# Reading a minibinder interface on ferrous iron transport protein A

The surface covered on bacterial ferrous iron transport protein A consisted of an exposed β-strand with neighbouring strands, helices and loops, and it mixed hydrophobic side chains with charged ones. The binder was a 94-residue miniprotein. All structures and outcomes below came from computational prediction, and no binding was measured.

Target sequence: MKSLKESKCGETVTVQKLLGEGALKRRIMDMGITKGTSVYIRKVAPLGDPVEITVRGYELSIRKGDAENILVG

Starting binder: GPSPESKRALREVKRAGERILRELLAGRNLDLEFTASFLLDSPDTEDGRFRLSIRDRRTDRPAAEVLPESDFAGGRQEARVREAVERILRQYFQ

This is the structural model for those sequences.
């Protein structure tokens, strides 16, 4: 199981698990990223930061430190 | 997730930024793309933030600015988008 950070441009992945605790996990969930959520990888910057995705019909940029806490399949 | 109002604001910012960039580049031989998104970040701020970026489609290298959503509220939205696009363009060509 890989994280969103290791995902490639053009992939559609499904959220499997959120790592971490407290405020970080809450913010990820508040943006609608939960187990079963479909995520399209729009762009990955050359340094892996940020990861640009489409989720639930809107565009979201995620810093690599947050993306590595979102496991996908 | 983002409120319907925040989603609408982002769409309006994206549309305005695309138009403004096109205007600023009229007659220039440049292939630049404007994009805008919400930003998920780690700081404990209560204001949502947008990431506005301009990218060369050939090299895929962006220049970007992160701004609070509130900068784009109300009747000064287009002016604020224009200011941001101009700042990002200057950054891009340095």
């Amino acid at each position: 199981m890989k994280s969103l950070k290791e995902s490639k441009c053009g992939e559609t992945v499904t959220v499997q698990k959120l790592l971490g605790e407290g405020a970080l996990k809450r913010r990820i969930m508040d943006m609608g990223i939960t187990k079963g959520t479909s995520v399209y990888i729009r762009k990955v910057a050359p340094l892996g930061d940020p990861v640009e995705i489409t989720v639930r019909g809107y565009e979201l940029s995620i810093r690599k430190g947050d993306a590595e806490n979102i496991l996908v399949g | 997730g983002p409120s319907p109002e925040s989603k609408r604001a982002l769409r309006e910012v994206k549309r305005a930024g695309e138009r403004i960039l096109r205007e600023l580049l009229a007659g220039r031989n440049l292939d630049l793309e404007f994009t805008a998104s919400f930003l998920l970040d780690s700081p404990d701020t209560e204001d949502g933030r947008f990431r506005l970026s301009i990218r060369d489609r050939r090299t895929d290298r962006p220049a970007a600015e992160v701004l609070p959503e509130s900068d784009f509220a109300g009747g000064r939205q287009e002016a604020r988008v224009r200011e941001a696009v101009e700042r990002i363009l200057r950054q891009y060509f340095q």

At the outset, the binder's first strand paired with the target through backbone hydrogen bonds, from Phe38 to target Glu59 and Ser61 and from the adjoining Leu40 to target Ser61. Binder Pro2, Lys7 and Phe38 gathered around target Tyr58. Each candidate was made from, and compared with, the best binder so far, called the parent sequence.

## 1. Positions 2 and 36

Judged against the parent sequence, proline 2 to valine with alanine 36 to tyrosine conferred greatly diminished predicted binding. Pro2, in the N-terminal loop, had rested on target Met31 and Tyr58, while Ala36, in the first strand, had only grazed target Glu59. No reliable complex emerged, so neither the lost proline ring nor the bulky tyrosine could be singled out.

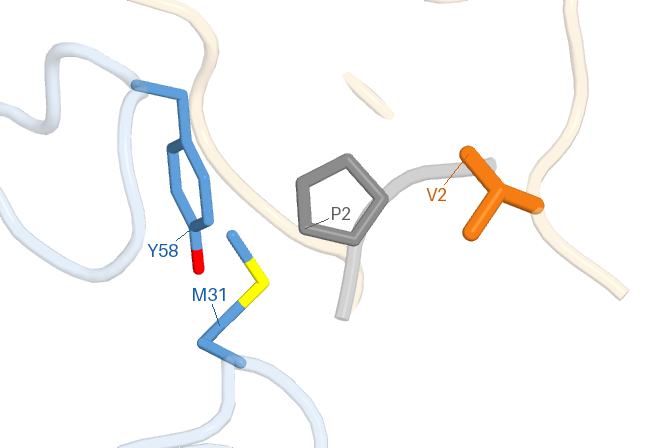
Proline 2 to valine, overlaid on the earlier pose near target Met31 and Tyr58, with the old side chain gray, the new one orange and target residues blue. Throughout, dashed lines are the polar contacts of just the one model drawn; a bond that most other predictions lack is treated as absent in the text.

## 2. Position 37

For serine 37 to lysine, predicted binding moved sharply downward. Ser37, in the pairing strand, had lain against target Glu59 and Leu60 and hydrogen-bonded to target Ser61. The candidate had no dependable pose, suggesting that a long, charged side chain did not fit where the small hydroxyl had.

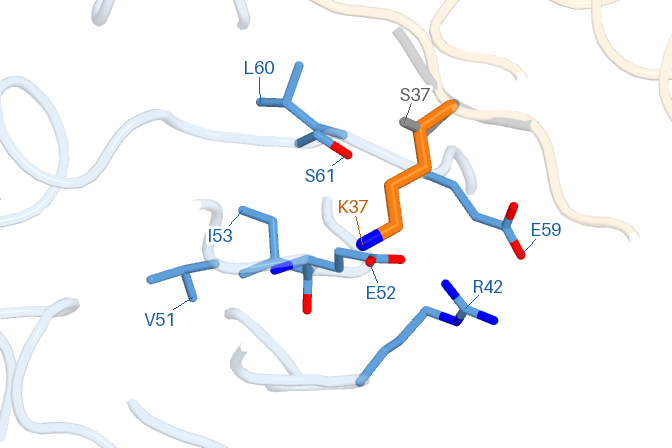
Serine 37 to lysine, overlaid on the earlier pose near target Glu52, Glu59, Leu60 and Ser61.

## 3. Position 38

Per the model, phenylalanine 38 to isoleucine probably did not alter affinity. Isoleucine kept the strand's backbone bonds and the packing on target Tyr58, and also reached target Leu60. Elsewhere, binder Arg51 lost its salt bridge to target Glu52. An aromatic ring appeared dispensable, but the mutation was not kept.

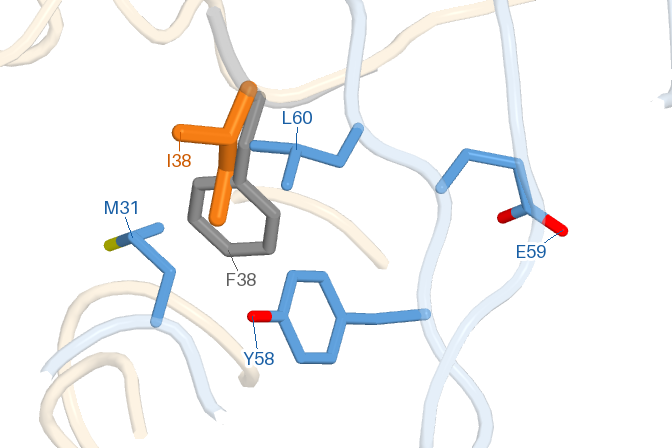
Phenylalanine 38 to isoleucine, with target Met31, Tyr58, Glu59 and Leu60.

## 4. Positions 37 and 51

With serine 37 to aspartate and arginine 51 to lysine, the binder was predicted to bind far less avidly. Ser37 had bonded to target Ser61, and Arg51, in the second strand, had touched target Pro50 and formed a salt bridge with target Glu52. The model could not place this candidate reliably. Aspartate may have been repelled by target Glu52 and Glu59, although its effect was not separated from the lysine's.

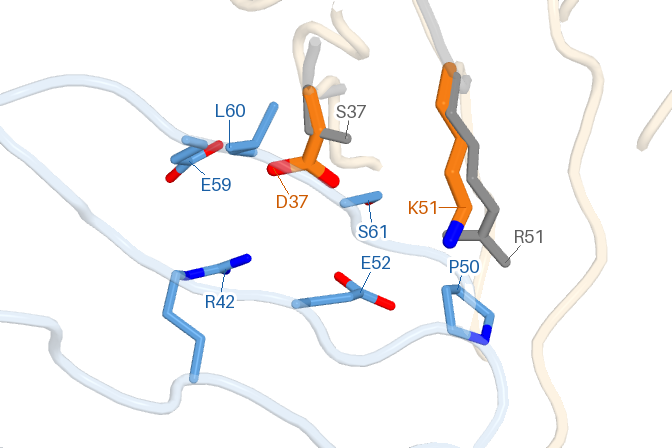
Serine 37 to aspartate and arginine 51 to lysine, overlaid on the earlier pose near target Pro50, Glu52, Glu59 and Ser61.

## 5. Position 38

Given phenylalanine 38 to histidine, the candidate was expected to fall far short of the parent sequence in binding. No trustworthy pose was found. Since isoleucine had been tolerated, the patch beside target Tyr58 probably needed hydrophobic character, which histidine's polar ring supplied poorly.

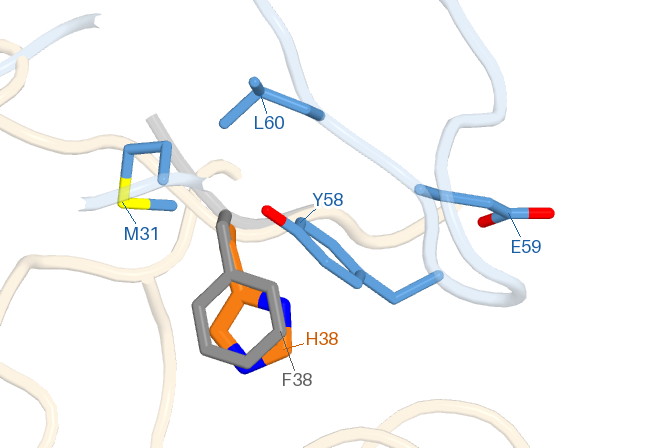
Phenylalanine 38 to histidine, overlaid on the earlier pose near target Met31, Tyr58 and Leu60.

## 6. Position 55

Against the parent sequence, arginine 55 to threonine conferred improved predicted binding. Arg55, in the second strand, had pressed against target Lys43, bringing positive charges together, whereas the short, neutral threonine only brushed it. Relief of that repulsion was the likely benefit. Binder Ser37 also gained contact with target Glu52, while the Arg51 salt bridge and a hydrogen bond from binder Ser42 to target Arg27 disappeared. Thr55 was carried forward.

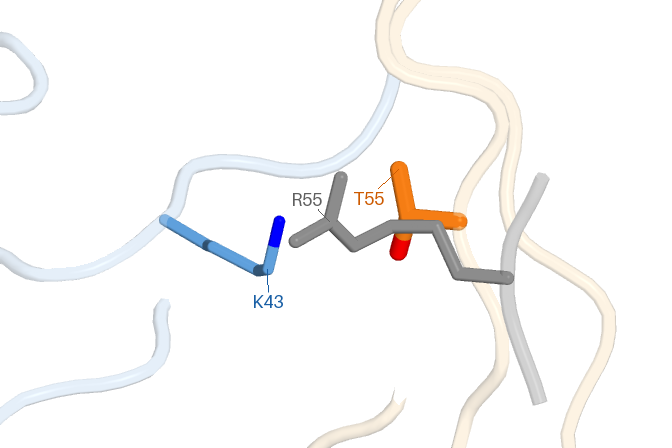
Arginine 55 to threonine, with target Lys43.

## 7. Position 1

For glycine 1 to methionine, the direction of predicted binding was upward. The terminal residue kept its backbone hydrogen bond to target Asp30, and its new side chain lay against target Arg56. That added packing plausibly outweighed a lost contact between binder Pro62 and target Pro46. Met1 joined the parent sequence.

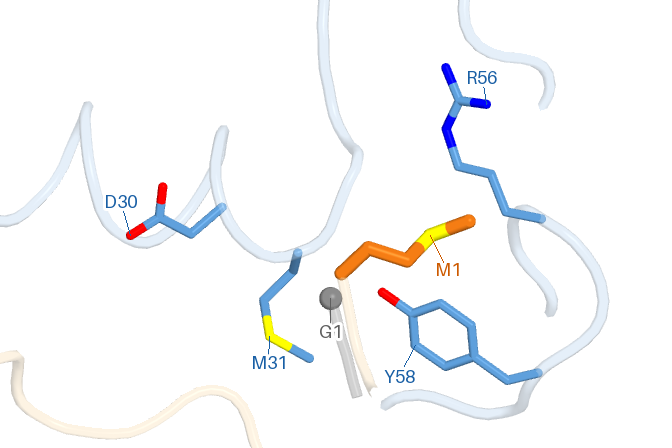
Glycine 1 to methionine, with target Asp30, Met31, Arg56 and Tyr58.

## 8. Positions 7 and 38

According to the model, lysine 7 to isoleucine with phenylalanine 38 to asparagine probably lowered affinity greatly. Asn38 preserved the backbone bonds, but neither it nor Ile7, in the first helix, packed on target Tyr58 as the old residues had. Uncovering that ring may have been costly, and the return of the Arg51 salt bridge and the Pro62 contact did not compensate.

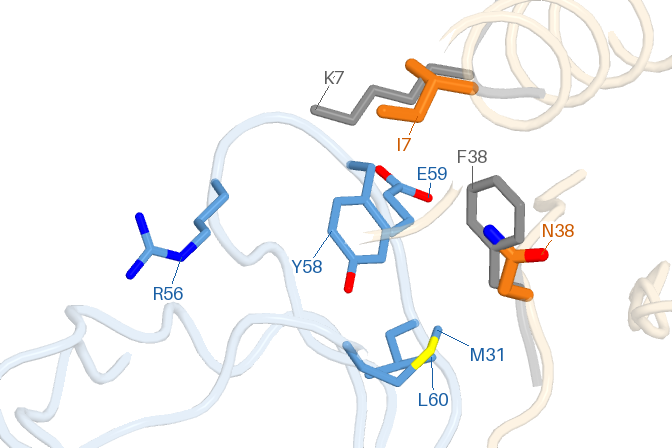
Lysine 7 to isoleucine and phenylalanine 38 to asparagine, with target Met31, Tyr58 and Leu60.

## 9. Position 48

With glycine 48 to glutamine, the binder was predicted to bind much as before. This loop position had made no lasting contact, and glutamine only skimmed target Arg27 and Met31, apparently too lightly to matter. The parent sequence stood.

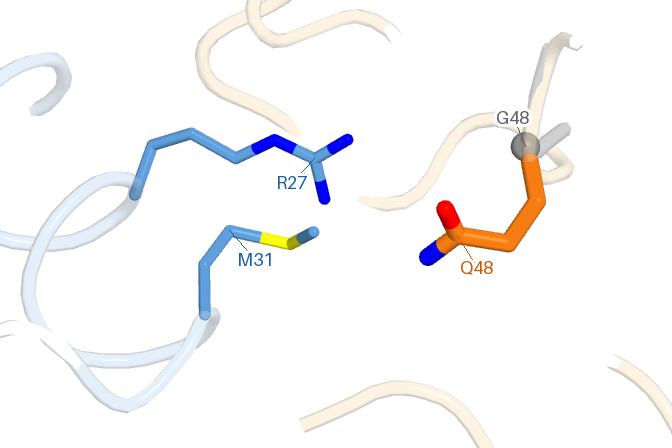
Glycine 48 to glutamine, with target Arg27 and Met31.

## 10. Positions 7 and 38

Given lysine 7 to leucine and phenylalanine 38 to asparagine, binding was expected to fall well below that of the parent sequence. Both new residues touched target Tyr58 and the backbone bonds held, so lost contacts did not explain the result. As with histidine, polarity at position 38 was a reasonable suspect, but asparagine was never tested without replacing Lys7.

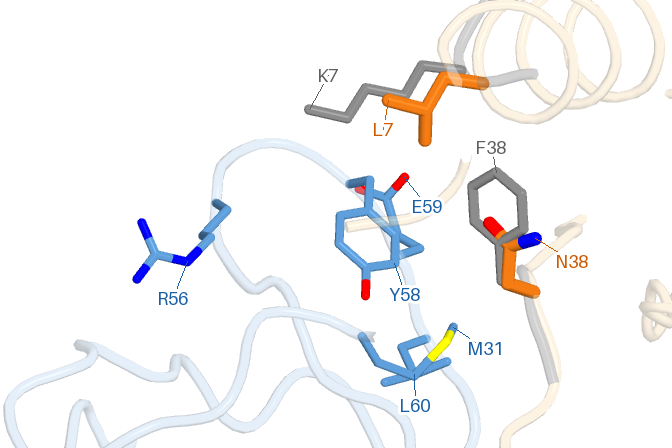
Lysine 7 to leucine and phenylalanine 38 to asparagine, with target Met31, Tyr58 and Leu60.

## 11. Positions 38 and 62

Relative to the parent sequence, phenylalanine 38 to isoleucine with proline 62 to glycine conferred improved predicted binding. Ile38 again added packing on target Leu60, while Gly62, in the third strand, gave up proline's contact with target Ala45. Around target Lys43, binder Thr35 and Ser53 gained hydrogen bonds, binder Glu33 lost a salt bridge, and the like-charged binder Arg51 drew near. Isoleucine alone had been neutral in an earlier parent sequence, so the gain could have come from glycine or from the combination. Both were kept.

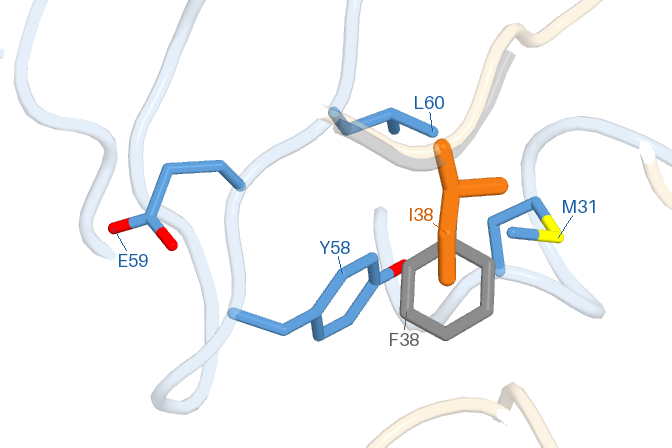
Phenylalanine 38 to isoleucine, with target Met31, Tyr58, Glu59 and Leu60.

## 12. Positions 51 and 73

For arginine 51 to phenylalanine with alanine 73 to glutamate, predicted binding moved upward. Arg51 had touched target Pro50 while sitting near the positive target Lys43. Phenylalanine removed that charge and spread across target Ala45, Pro50, Glu52 and Ser61. Loop position 73 had no steady target contact before or after, making Phe51 the likelier contributor, though it was not tested alone. Both mutations were carried forward.

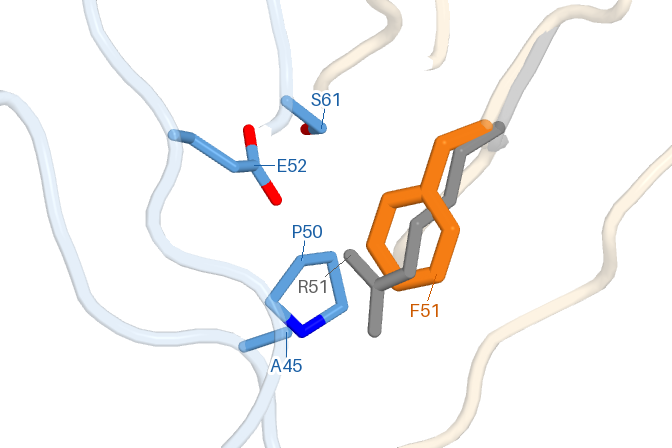
Arginine 51 to phenylalanine, with target Ala45, Pro50, Glu52 and Ser61.

## 13. Positions 47 and 63

Per the model, aspartate 47 to tryptophan with alanine 63 to leucine probably reduced affinity severely. Loop position 47 stayed clear of the target, and Leu63, in the third strand, lost alanine's faint contact with target Pro46. Binder Glu33 lost its salt bridge to target Arg42, and Phe51 left target Ala45. The larger side chains may have shifted the binder indirectly.

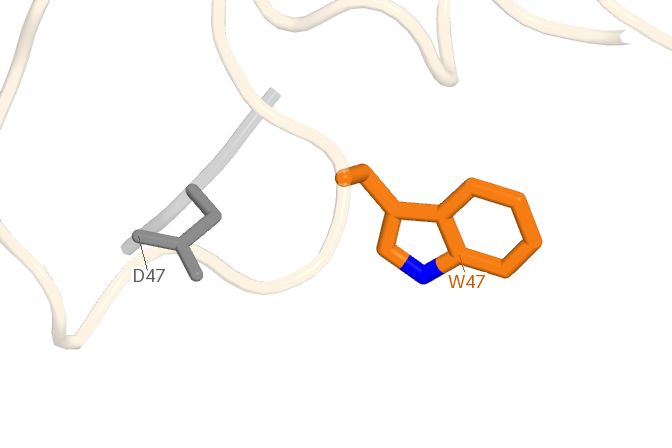
Aspartate 47 to tryptophan, with the old binder overlaid on the new pose and no target residue near enough to draw.

## 14. Position 79

With alanine 79 to arginine, the binder was predicted to bind about as avidly as before. Neither residue engaged the target from this site in the second helix, although binder Pro43 lost contact with target Arg27. The mutation was not adopted.

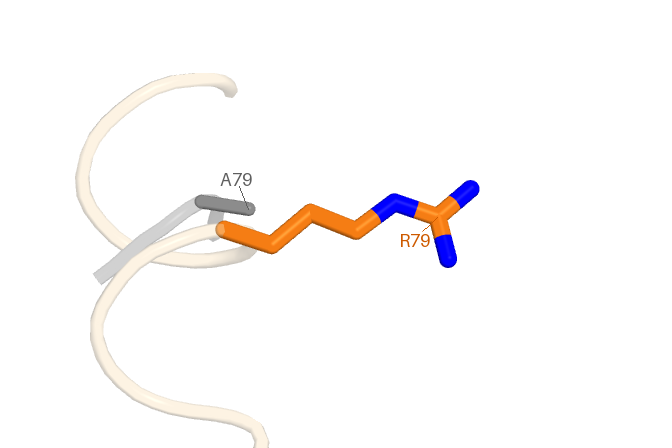
Alanine 79 to arginine, with no target residue near enough to draw.

## 15. Positions 2 and 38

Given proline 2 to tryptophan and isoleucine 38 to leucine, the candidate was expected to trail the parent sequence badly in binding. Trp2 kept contact with target Met31 but lost target Tyr58, while Leu38 kept Tyr58 and the backbone bonds but lost target Leu60. Both residues were hydrophobic, so shape probably mattered, although either mutation could have been responsible.

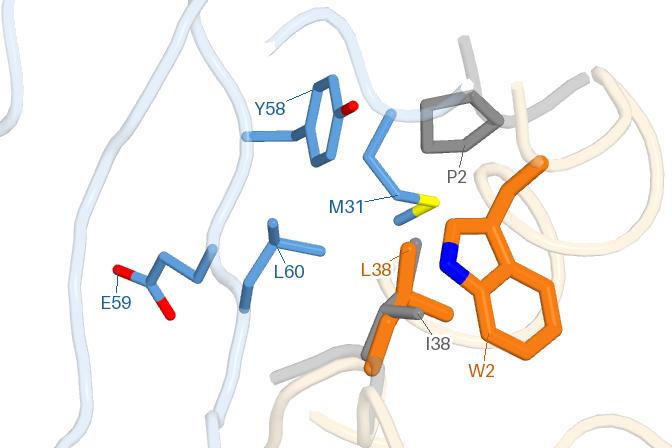
Proline 2 to tryptophan and isoleucine 38 to leucine, with target Met31, Tyr58 and Leu60.

## 16. Position 48

Judged against the updated parent sequence, glycine 48 to glutamine conferred no appreciable change in predicted binding. Glutamine again grazed target Arg27 and Met31. Binder Met1 and Ser37 gained contacts with target Gly32 and Glu52 respectively, while binder Pro43 lost target Arg27 and Phe51 lost Glu52. These exchanges apparently balanced, and Gly48 remained.

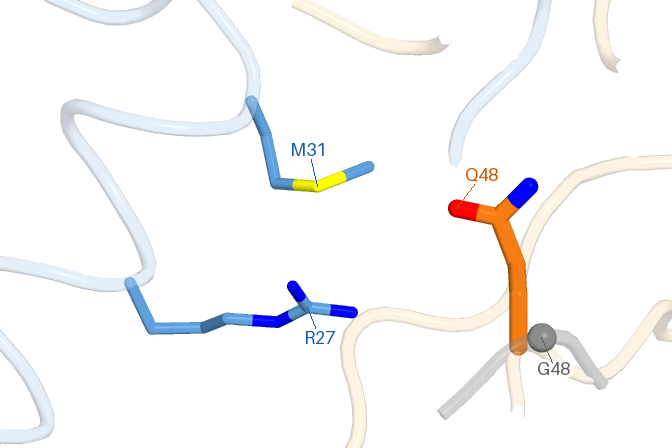
Glycine 48 to glutamine, with target Arg27 and Met31.

## 17. Positions 48 and 70

For glycine 48 to glutamine with serine 70 to alanine, predicted binding stayed about level. Gln48 brushed only target Met31, and loop position 70 had no steady contact with either side chain. Binder Ser37, Pro43 and Phe51 shifted contacts as in the previous candidate. Neither mutation was kept.

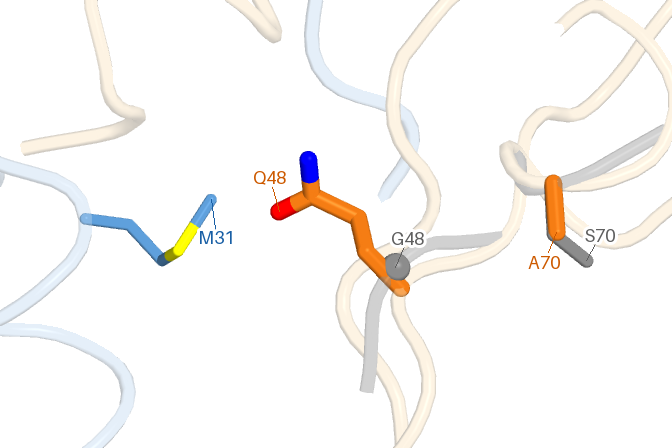
Glycine 48 to glutamine and serine 70 to alanine, with target Met31.

## 18. Position 45

By the model's estimate, threonine 45 to leucine probably left affinity unchanged. Neither side chain made lasting contact from this loop, so the added hydrophobic surface seemingly had no partner. The parent sequence was retained.

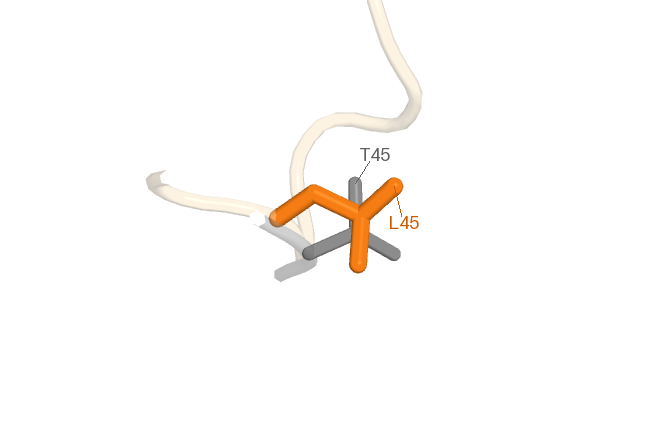
Threonine 45 to leucine, with no target residue near enough to draw.

## What the predictions favored

Candidate 12 was the best overall, with a confidently modelled interface and far better predicted binding than the starting binder. It carried Met1, Ile38, Phe51, Thr55, Gly62 and Glu73.

Final binder: MPSPESKRALREVKRAGERILRELLAGRNLDLEFTASILLDSPDTEDGRFFLSITDRRTDRGAAEVLPESDFEGGRQEARVREAVERILRQYFQ

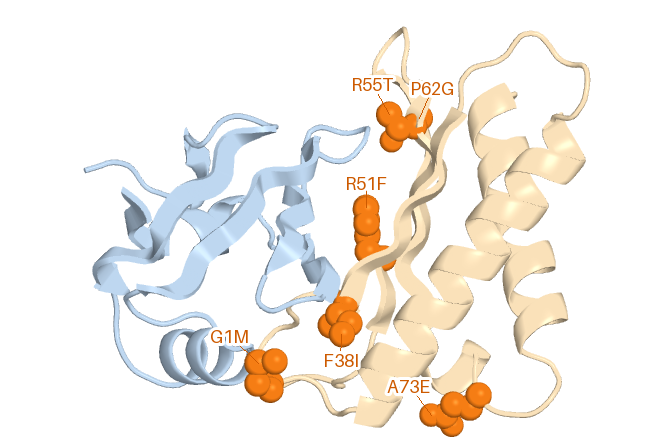
The final complex, with the target pale blue, the binder pale orange and side chains that differ from the start as orange spheres.

The predictions favored backbone pairing of binder positions 38 and 40 with target Glu59 and Ser61, with a small serine at 37 and a hydrophobic isoleucine or phenylalanine at 38. Binder Met1, Pro2, Lys7 and Ile38 enclosed target Tyr58, and Leu40 lay against target Arg27, Ile62 and Asp66. Phe51 offered a broad nonpolar face to target Ala45 and Pro50. Target Lys43 was suited by the neutral hydroxyls of binder Thr35, Ser53 and Thr55, and target Arg42 by the acidic binder Glu33.

The predictions argued against charge at position 37, polar residues at 38 and arginine facing target Lys43. Replacing Pro2 or Lys7, or adding bulk at 47 and 63, also fared poorly, though only in paired mutations. The substitutions tried at peripheral binder positions 45, 48, 70 and 79 offered no predicted gain.